Biochemist: The target is a bacterial HicB family protein: MLKKYTLLYWQDGKWLVGRLRERSDVFSQGKTLSELESNIQEALSLMEDTDFENLPAGFKIKEMTVETQ

The starting nanobody, numbered sequentially along its chain, is: QVQLQESGGGLVQAGGSLRLSCAASGRTVDDYAMGWFRQAPGKEREFVATVMAGTSTTVYADFVKGRFTLSRDNAKNMVYLQMNSLKPEDTAVYYCGASSSLSALVIPSSYDYWGQGTQVTVSS

Modelled complex:
């Protein structure tokens, strides 16, 4: 399922730095915007994998659609 | 390739302040993301704060709420965590970590090097 995120980014020295508005625990840096975006995607992937590491063996997954504000 | 040593922990009353130091040797701290994590007994190592490599951009965990300030002194090859308005729930062993990764810096597994930790105990 595709999700949209808002990347907030700016220049800090030689680096572009950025973080997601929707997930303040997801942030990174890059020499270019493309590199920053790639590193943000990697951070999201790693953090979603870590979330699964704390689940009991045999957990199940089901997609659900919810209305949010 | 980098060795880290924390210092500055101790016993302090609630509302008090401590300044933690992380001394690095072998490589300059500016080449790494430098982070602080903490671990209370029976809990997982928890993200506190980090400064991204080669930048002055710092990120703090939500529970910090302006109470802690992370800084890096490249000339002394030191990282500091100034902790103010301490609460009993801040009691933990605090670890300094260094990461060559550019992503996932709130996760302990993203950090390549760690110090031995310094105990912070906040009494009520």
């Amino acid at each position: 399922m595709l999700k949209k995120y808002t990347l907030l980014y700016w220049q800090d020295g030689k680096w572009l730095v950025g973080r997601l508005r929707e997930r303040s625990d997801v942030f990174s840096q890059g020499k270019t915007l493309s590199e920053l975006e790639s590193n943000i995607q990697e951070a999201l992937s790693l953090m979603e994998d870590t979330d699964f590491e704390n689940l009991p063996a045999g957990f199940k997954i089901k997609e659900m659609t919810v209305e949010t504000q | 390739q980098v060795q880290l040593q924390e210092s500055g922990g101790g016993l302090v009353q609630a509302g008090g302040s401590l300044r933690l130091s992380c001394a690095a040797s072998g490589r300059t701290v500016d080449d790494y993301a430098m982070g602080w994590f903490r671990q209370a007994p029976g809990k997982e190592r928890e993200f506190v704060a980090t400064v991204m490599a080669g930048t002055s951009t710092t990120v703090y965990a939500d529970f910090v709420k302006g109470r802690f300030t992370l800084s890096r002194d490249n000339a002394k090859n030191m990282v500091y965590l100034q902790m103010n308005s301490l609460k009993p729930e801040d009691t933990a062993v605090y670890y300094c970590g260094a990461s060559s990764s550019l992503s996932a810096l709130v996760i302990p597994s993203s950090y390549d090097y760690w110090g031995q930790g310094t105990q912070v105990t906040v009494s009520s």

All the structures and binding effects we discuss come from computation rather than measurement.

The first mutant combines Ala53Leu, Thr55Arg, Ser56Gly and Leu102Asp in the nanobody. What do the original residues touch?

Structural biologist: In CDR2, the Ala53 backbone hydrogen-bonds to the target's Trp15 and Gln29, Thr55 rests against Asp12 and Trp15, and Ser56 hydrogen-bonds to Asp12. In CDR3, Leu102 contacts Trp15 and Gln29 and bonds to Ser28 through its backbone. Predicted affinity is far lower, with no reliable binding arrangement, so no single swap can be blamed. The starting design remains our reference.

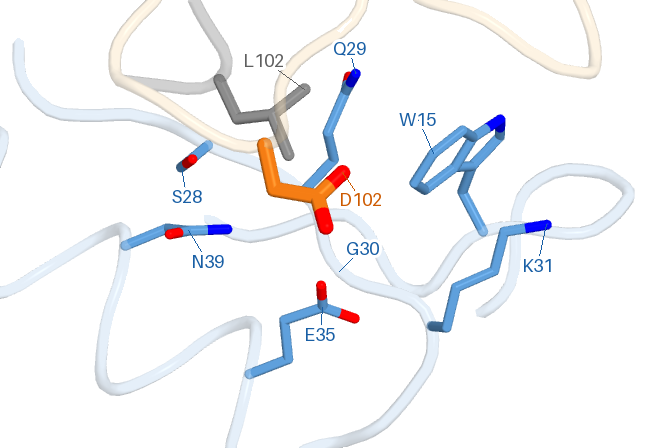
Leu102Asp near the target's Trp15, Ser28 and Gln29, with the old side chain gray, the new one orange and target residues blue. Dashes in these pictures mark polar contacts in a single prediction; the discussion ignores those that don't recur across predictions.

Biochemist: What about Thr55Arg with Ser103Tyr, Ala104Leu and Leu105Phe?

Structural biologist: Thr55 sits by Asp12 and Trp15. Ser103 and Ala104 face the target's helix, spanning Asn39, Glu42, Ala43 and Leu46, while Leu105 lies against Phe27 on a strand. The set is predicted to be very harmful. No dependable complex emerges; enlarging all these side chains together may crowd the interface.

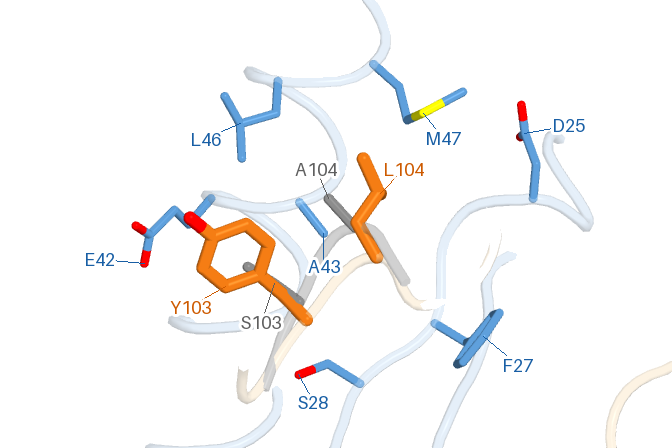
Ser103Tyr and Ala104Leu beside the target's Phe27, Glu42, Ala43 and Leu46.

Biochemist: And Ser103Asp alone?

Structural biologist: The serine nestles against Asn39, Glu42 and Ala43. Predicted affinity is lower with aspartate. It still touches Glu42 and Ala43, but its negative charge probably repels the glutamate.

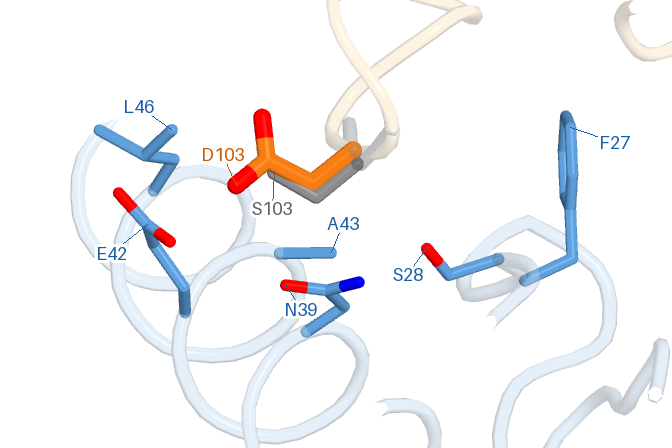
Ser103Asp with the target's Asn39, Glu42 and Ala43.

Biochemist: What does Ser110Arg do?

Structural biologist: Ser110, in CDR3, has no lasting contact with the target. The swap is predicted to be helpful, and this mutant becomes the reference. Arginine forms a salt bridge with Glu42 and leans on Leu46, while the binder's Ser103 gains a hydrogen bond to Glu42. A long, positive side chain seems to suit a helix offering both an acid and a hydrophobic patch.

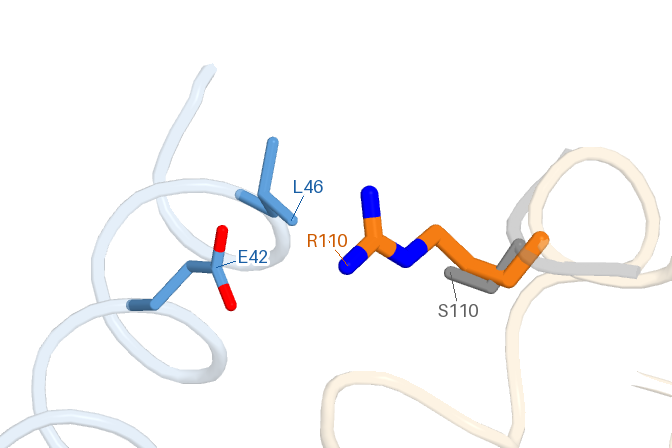
Ser110Arg with the target's Glu42 and Leu46.

Biochemist: How does Ser56Thr compare with that reference?

Structural biologist: Ser56 hydrogen-bonds to Asp12 through both backbone and side chain. Predicted affinity is essentially unchanged. Threonine keeps the hydroxyl and the same bonds, which likely explains it. The reference keeps serine.

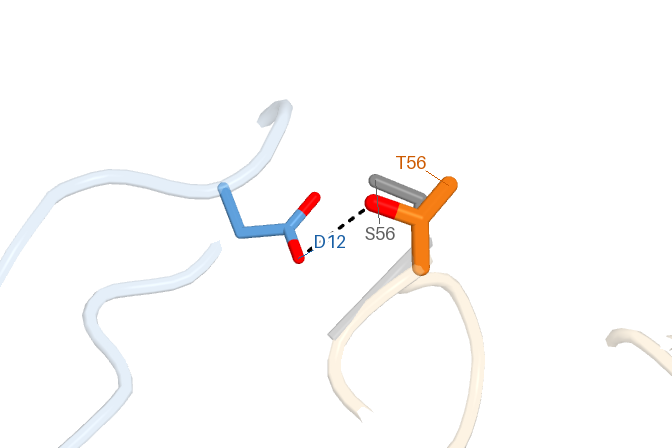
Ser56Thr beside the target's Asp12.

Biochemist: Take Gly54Asp, Leu102Gln, Ser103Asn and Leu105Val together.

Structural biologist: Gly54 only grazes Trp15. Leu102 contacts Trp15, Ser28 and Gln29, Ser103 touches Asn39 and Ala43 while bonding to Glu42, and Leu105 meets Phe27. This mutant has much lower predicted affinity. Yet Asp54 gains a salt bridge to the target's Lys14 and a hydrogen bond to Trp15, Asn103 bonds to Ser28, Asn39 and Glu42, and Val105 still reaches Phe27. Gln102 only brushes its neighbors. New polar bonds may not repay the cost of shedding water and loosening the fit, but the swaps cannot be separated.

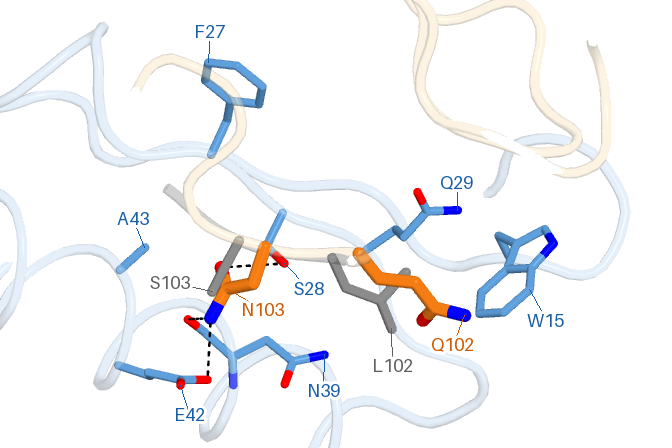
Ser103Asn and Leu102Gln among the target's Trp15, Ser28, Gln29, Asn39 and Glu42.

Biochemist: What happens with Ser56Thr, Ala104Gly, Val106Thr and Ile107Leu?

Structural biologist: Ser56 bonds to Asp12, Ala104 touches Ala43 and Leu46, Val106 lies against Phe27 and Met47, and Ile107 against Leu46 and Met47. Predicted affinity is higher, so all four swaps enter the reference. Thr56 keeps its bonds, Gly104 hardly meets the helix, Thr106 retains Phe27, and Leu107 retains Met47. Nearby, Leu102 reaches Asn39, and Ser103 trades its Glu42 hydrogen bond for bonds to Ser28 and the Asn39 backbone.

Biochemist: Which swap accounts for that?

Structural biologist: Ser56Thr alone made no predicted difference, which suggests the CDR3 swaps. They may let the loop settle better, but none is isolated.

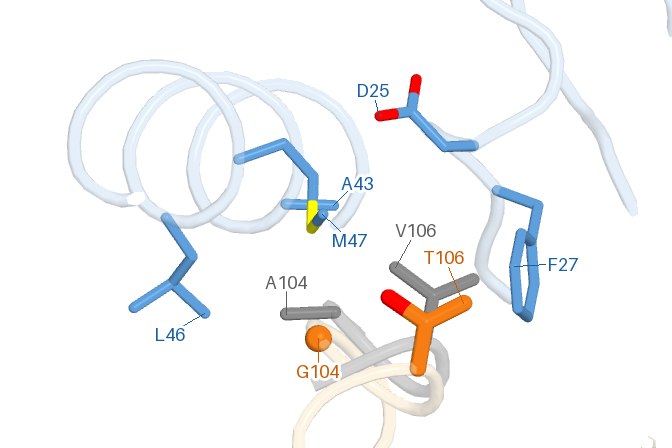
Val106Thr and Ala104Gly near the target's Phe27, Ala43, Leu46 and Met47.

Biochemist: Back in CDR2, what about Met52Leu?

Structural biologist: Met52 lies across the target's strands, touching Val17, Phe27, Ser28 and Gln29. Leucine is predicted to be harmless, with no gain, so methionine stays. The Ser28 contact disappears, as does one between the binder's Thr55 and Val17, but leucine apparently covers the hydrophobic patch well enough.

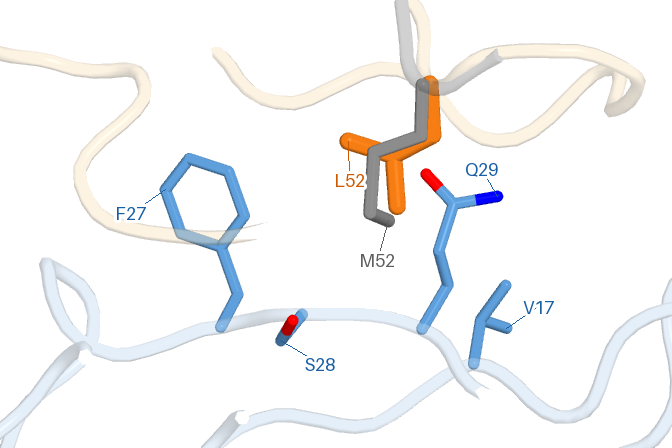
Met52Leu against the target's Val17, Phe27, Ser28 and Gln29.

Biochemist: And Ser103Thr?

Structural biologist: Ser103 now bonds to Ser28 and the Asn39 backbone, beside Glu42 and Ala43. Predicted affinity holds about level, and we keep serine. Threonine bonds to Glu42 instead and touches Asn39 and Ala43, while Ala53 loses its Trp15 bond. A small, neutral hydroxyl seems able to find alternative partners here.

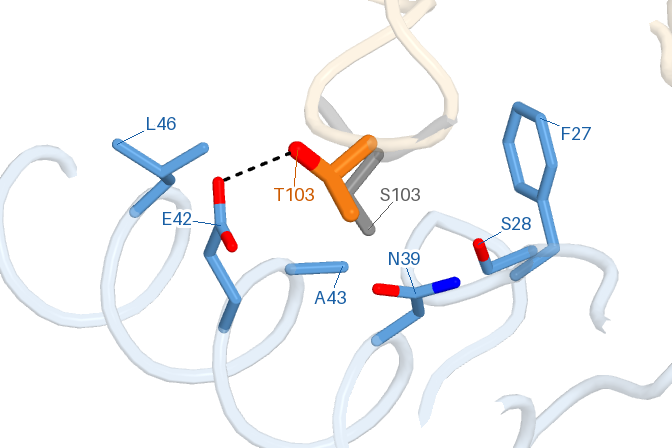
Ser103Thr with the target's Ser28, Asn39, Glu42 and Ala43.

Biochemist: How does Ala53Lys fare?

Structural biologist: Ala53 holds Trp15 and Gln29 through its backbone. The swap is predicted to be harmless and is not carried forward. Lysine preserves those bonds and lies along Trp15, although Thr55 slips off Val17. Bonds made by the backbone can presumably accommodate a flexible side chain.

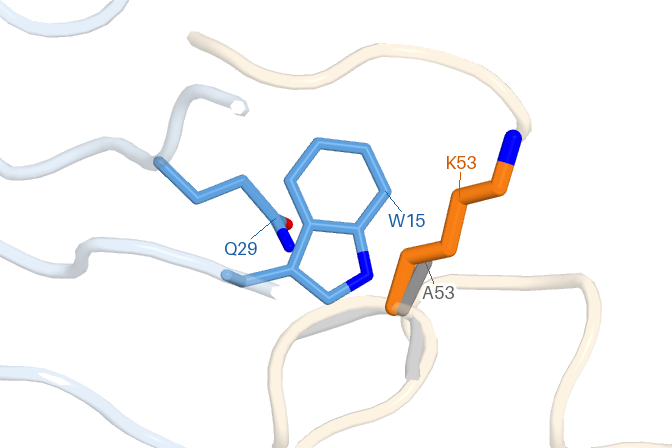
Ala53Lys beside the target's Trp15 and Gln29.

Biochemist: Consider Thr57Gly, Gly104Arg, Leu105His and Arg110Lys.

Structural biologist: Thr57 hydrogen-bonds to Asp12 and touches Val17. Gly104 skims Ala43 and Leu46, Leu105 meets Phe27, and Arg110 engages Glu42 and Leu46. Together the swaps are predicted to be severely harmful. The mutant has no trustworthy placement on the target. Losing the Thr57 hydroxyl or crowding position 104 could contribute, but that is conjecture.

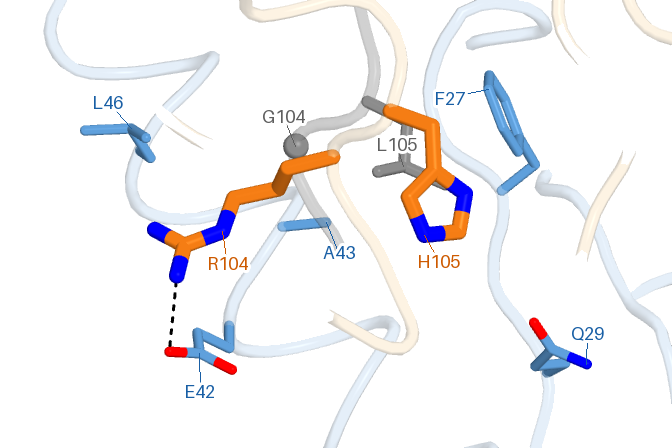
Gly104Arg and Leu105His near the target's Phe27, Ala43 and Leu46.

Biochemist: What about Leu102Ser by itself?

Structural biologist: The leucine side chain touches Trp15, Gln29 and Asn39, and its backbone bonds to Ser28. Predicted affinity is about the same, so the reference stands. Serine keeps only the backbone bond, and the Ala53–Trp15 bond and Thr55–Val17 contact also go. The leucine's packing thus looks dispensable, which cautions against blaming position 102 for the earlier combinations.

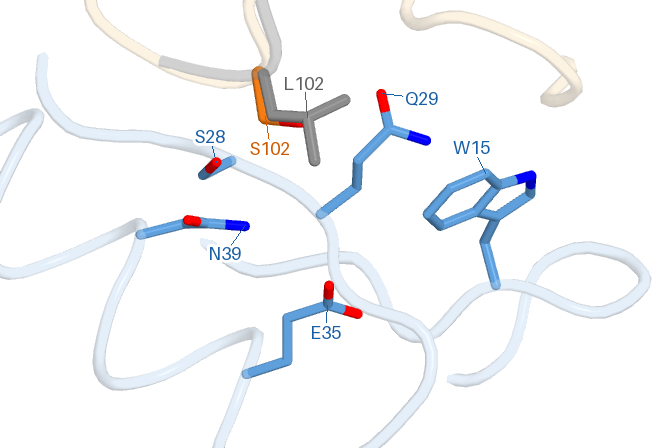
Leu102Ser with the target's Trp15, Ser28, Gln29 and Asn39.

Biochemist: And Ala53Phe?

Structural biologist: Again we start from alanine's backbone bonds to Trp15 and Gln29. Phenylalanine is predicted to be harmful. It rests against Trp15 but keeps only the Gln29 bond, and Leu102 loses Asn39. Other mutants shed those contacts without a predicted penalty, so they hardly explain this. Perhaps a rigid ring fits less easily than flexible lysine.

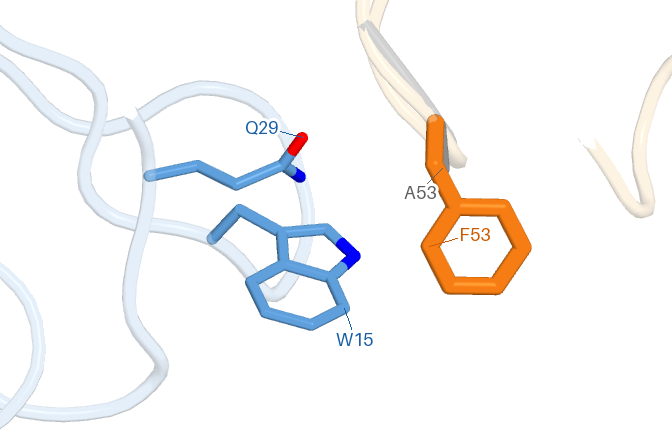
Ala53Phe beside the target's Trp15 and Gln29.

Biochemist: What comes of Leu107Asn?

Structural biologist: Leu107 sits against Met47 on the helix. With asparagine, predicted affinity is lower. The new residue makes no persistent contact, Leu102 leaves Asn39, and Ser103 switches its hydrogen bonding back to Glu42. A polar amide is probably a poor partner for methionine, which both isoleucine and leucine reach.

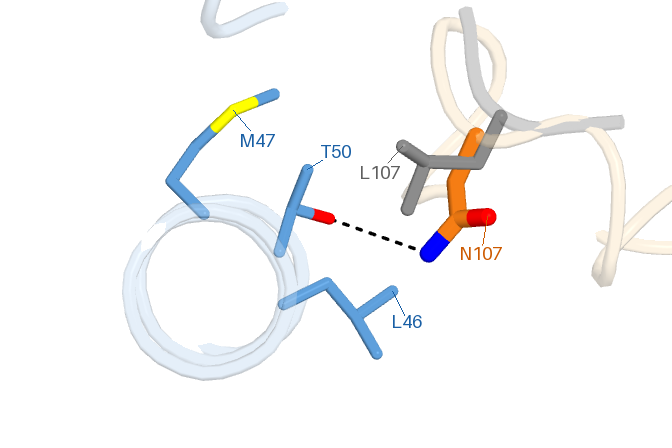
Leu107Asn near the target's Leu46, Met47 and Thr50.

Biochemist: Suppose we combine Val59Ile, Gly104Ile, Leu105Asn and Arg110Gly.

Structural biologist: Val59 and Leu105 both contact Phe27, Gly104 lies lightly by Ala43 and Leu46, and Arg110 pairs with Glu42 while touching Leu46. Predicted affinity is sharply lower. Ile59 keeps Phe27 and Ile104 meets Leu46, but Asn105 scarcely reaches Phe27 and Gly110 loses the helix. The binder's Thr50 also leaves Phe27, and the Leu102 backbone bonds to Gln29 instead of Ser28. Uncovering Phe27 and removing arginine are plausible causes, neither isolated here.

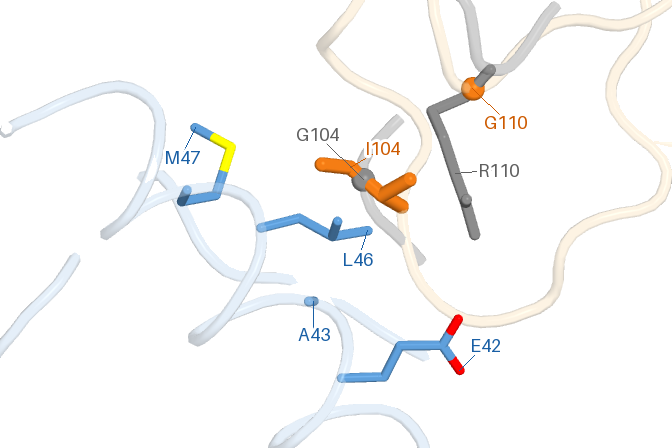
Gly104Ile and Arg110Gly with the target's Glu42, Ala43 and Leu46.

Biochemist: How about Arg110Lys alone?

Structural biologist: Arginine supplies the Glu42 salt bridge and the Leu46 contact. Lysine is predicted to be harmless, though arginine stays in the reference. It keeps Leu46 but loses the salt bridge, and Ala53 loses its Trp15 bond. So the advantage over serine may come from reaching Leu46, or from a general positive charge, more than from that particular bridge.

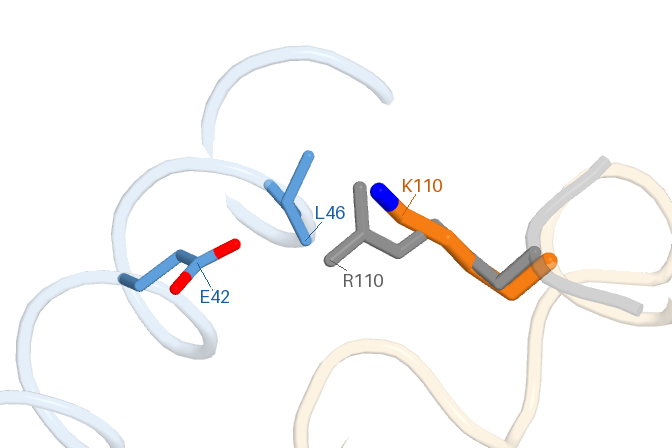
Arg110Lys with the target's Glu42 and Leu46.

Biochemist: And Val59Ala?

Structural biologist: Val59, in CDR2, touches Phe27. There is no real change in predicted affinity, and valine is retained. Alanine still reaches the ring, so the extra bulk seems unnecessary.

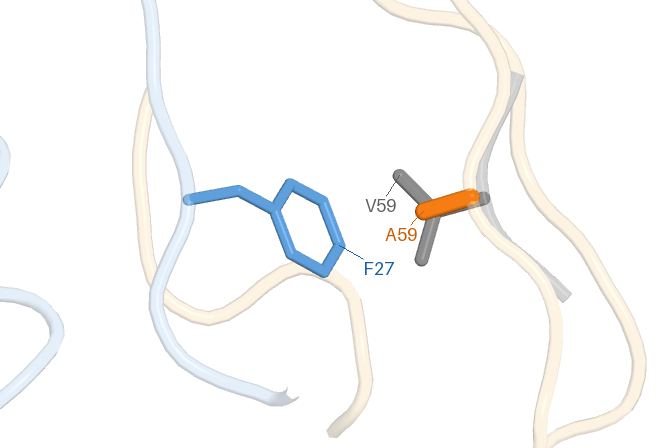
Val59Ala beside the target's Phe27.

Biochemist: What about Gly54Arg, Ser103Arg, Leu105Tyr and Arg110Pro?

Structural biologist: Gly54 grazes Asp12 and Trp15, Ser103 bonds to Ser28 and Asn39, Leu105 contacts Phe27, and Arg110 holds Glu42 and Leu46. The combination is predicted to be highly harmful. No credible complex is available to inspect. Added bulk and a loop-stiffening proline might both interfere.

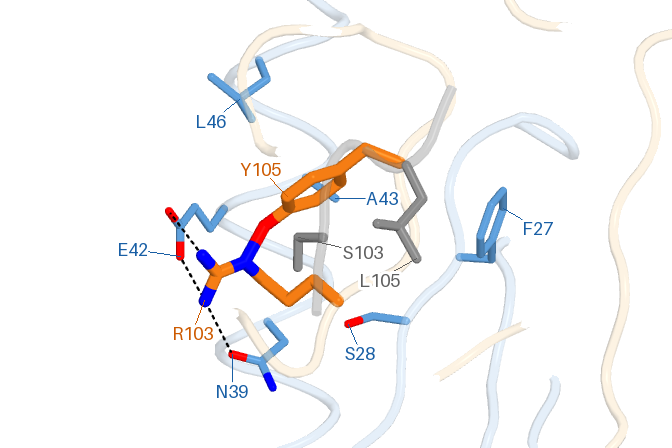
Ser103Arg and Leu105Tyr among the target's Phe27, Ser28, Asn39 and Glu42.

Biochemist: Which design comes out best overall?

Structural biologist: The reference carrying Ser56Thr, Ala104Gly, Val106Thr, Ile107Leu and Ser110Arg. Its predicted affinity is far higher than the starting design's, and its interface is modelled with confidence.

Its sequence is: QVQLQESGGGLVQAGGSLRLSCAASGRTVDDYAMGWFRQAPGKEREFVATVMAGTTTTVYADFVKGRFTLSRDNAKNMVYLQMNSLKPEDTAVYYCGASSSLSGLTLPSRYDYWGQGTQVTVSS

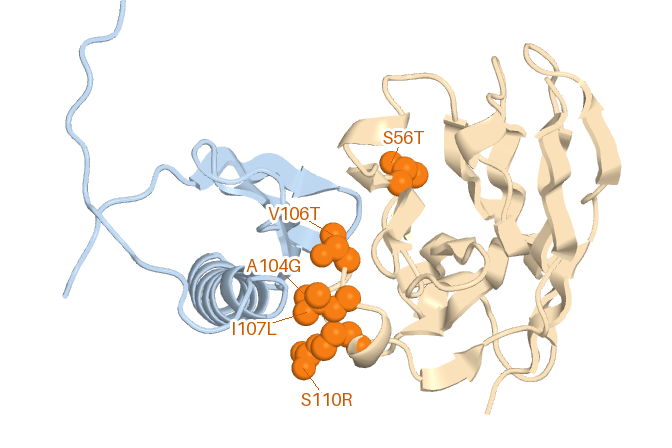
The whole final complex, with the target pale blue, the binder pale orange and side chains that differ from the start as orange spheres.

Biochemist: So what does this target want from a binder?

Structural biologist: On the strands, the predictions favor hydroxyl side chains at binder positions 56 and 57 for Asp12, backbone bonds from 53 and 102, and methionine or leucine at 52. Positions 50, 52, 59, 105 and 106 surround the target's Phe27, though 59 can be small. Along the helix, they favor serine or threonine at 103, an aliphatic residue at 107 for Met47, and arginine or lysine at 110 near Glu42 and Leu46.

They disfavor aspartate at 103, phenylalanine at 53 and asparagine at 107. The evidence for keeping 104 small and leucine at 105 is weaker, since those positions change only in combinations. Still, every mutant that enlarges 104 or replaces Leu105 has much lower predicted affinity.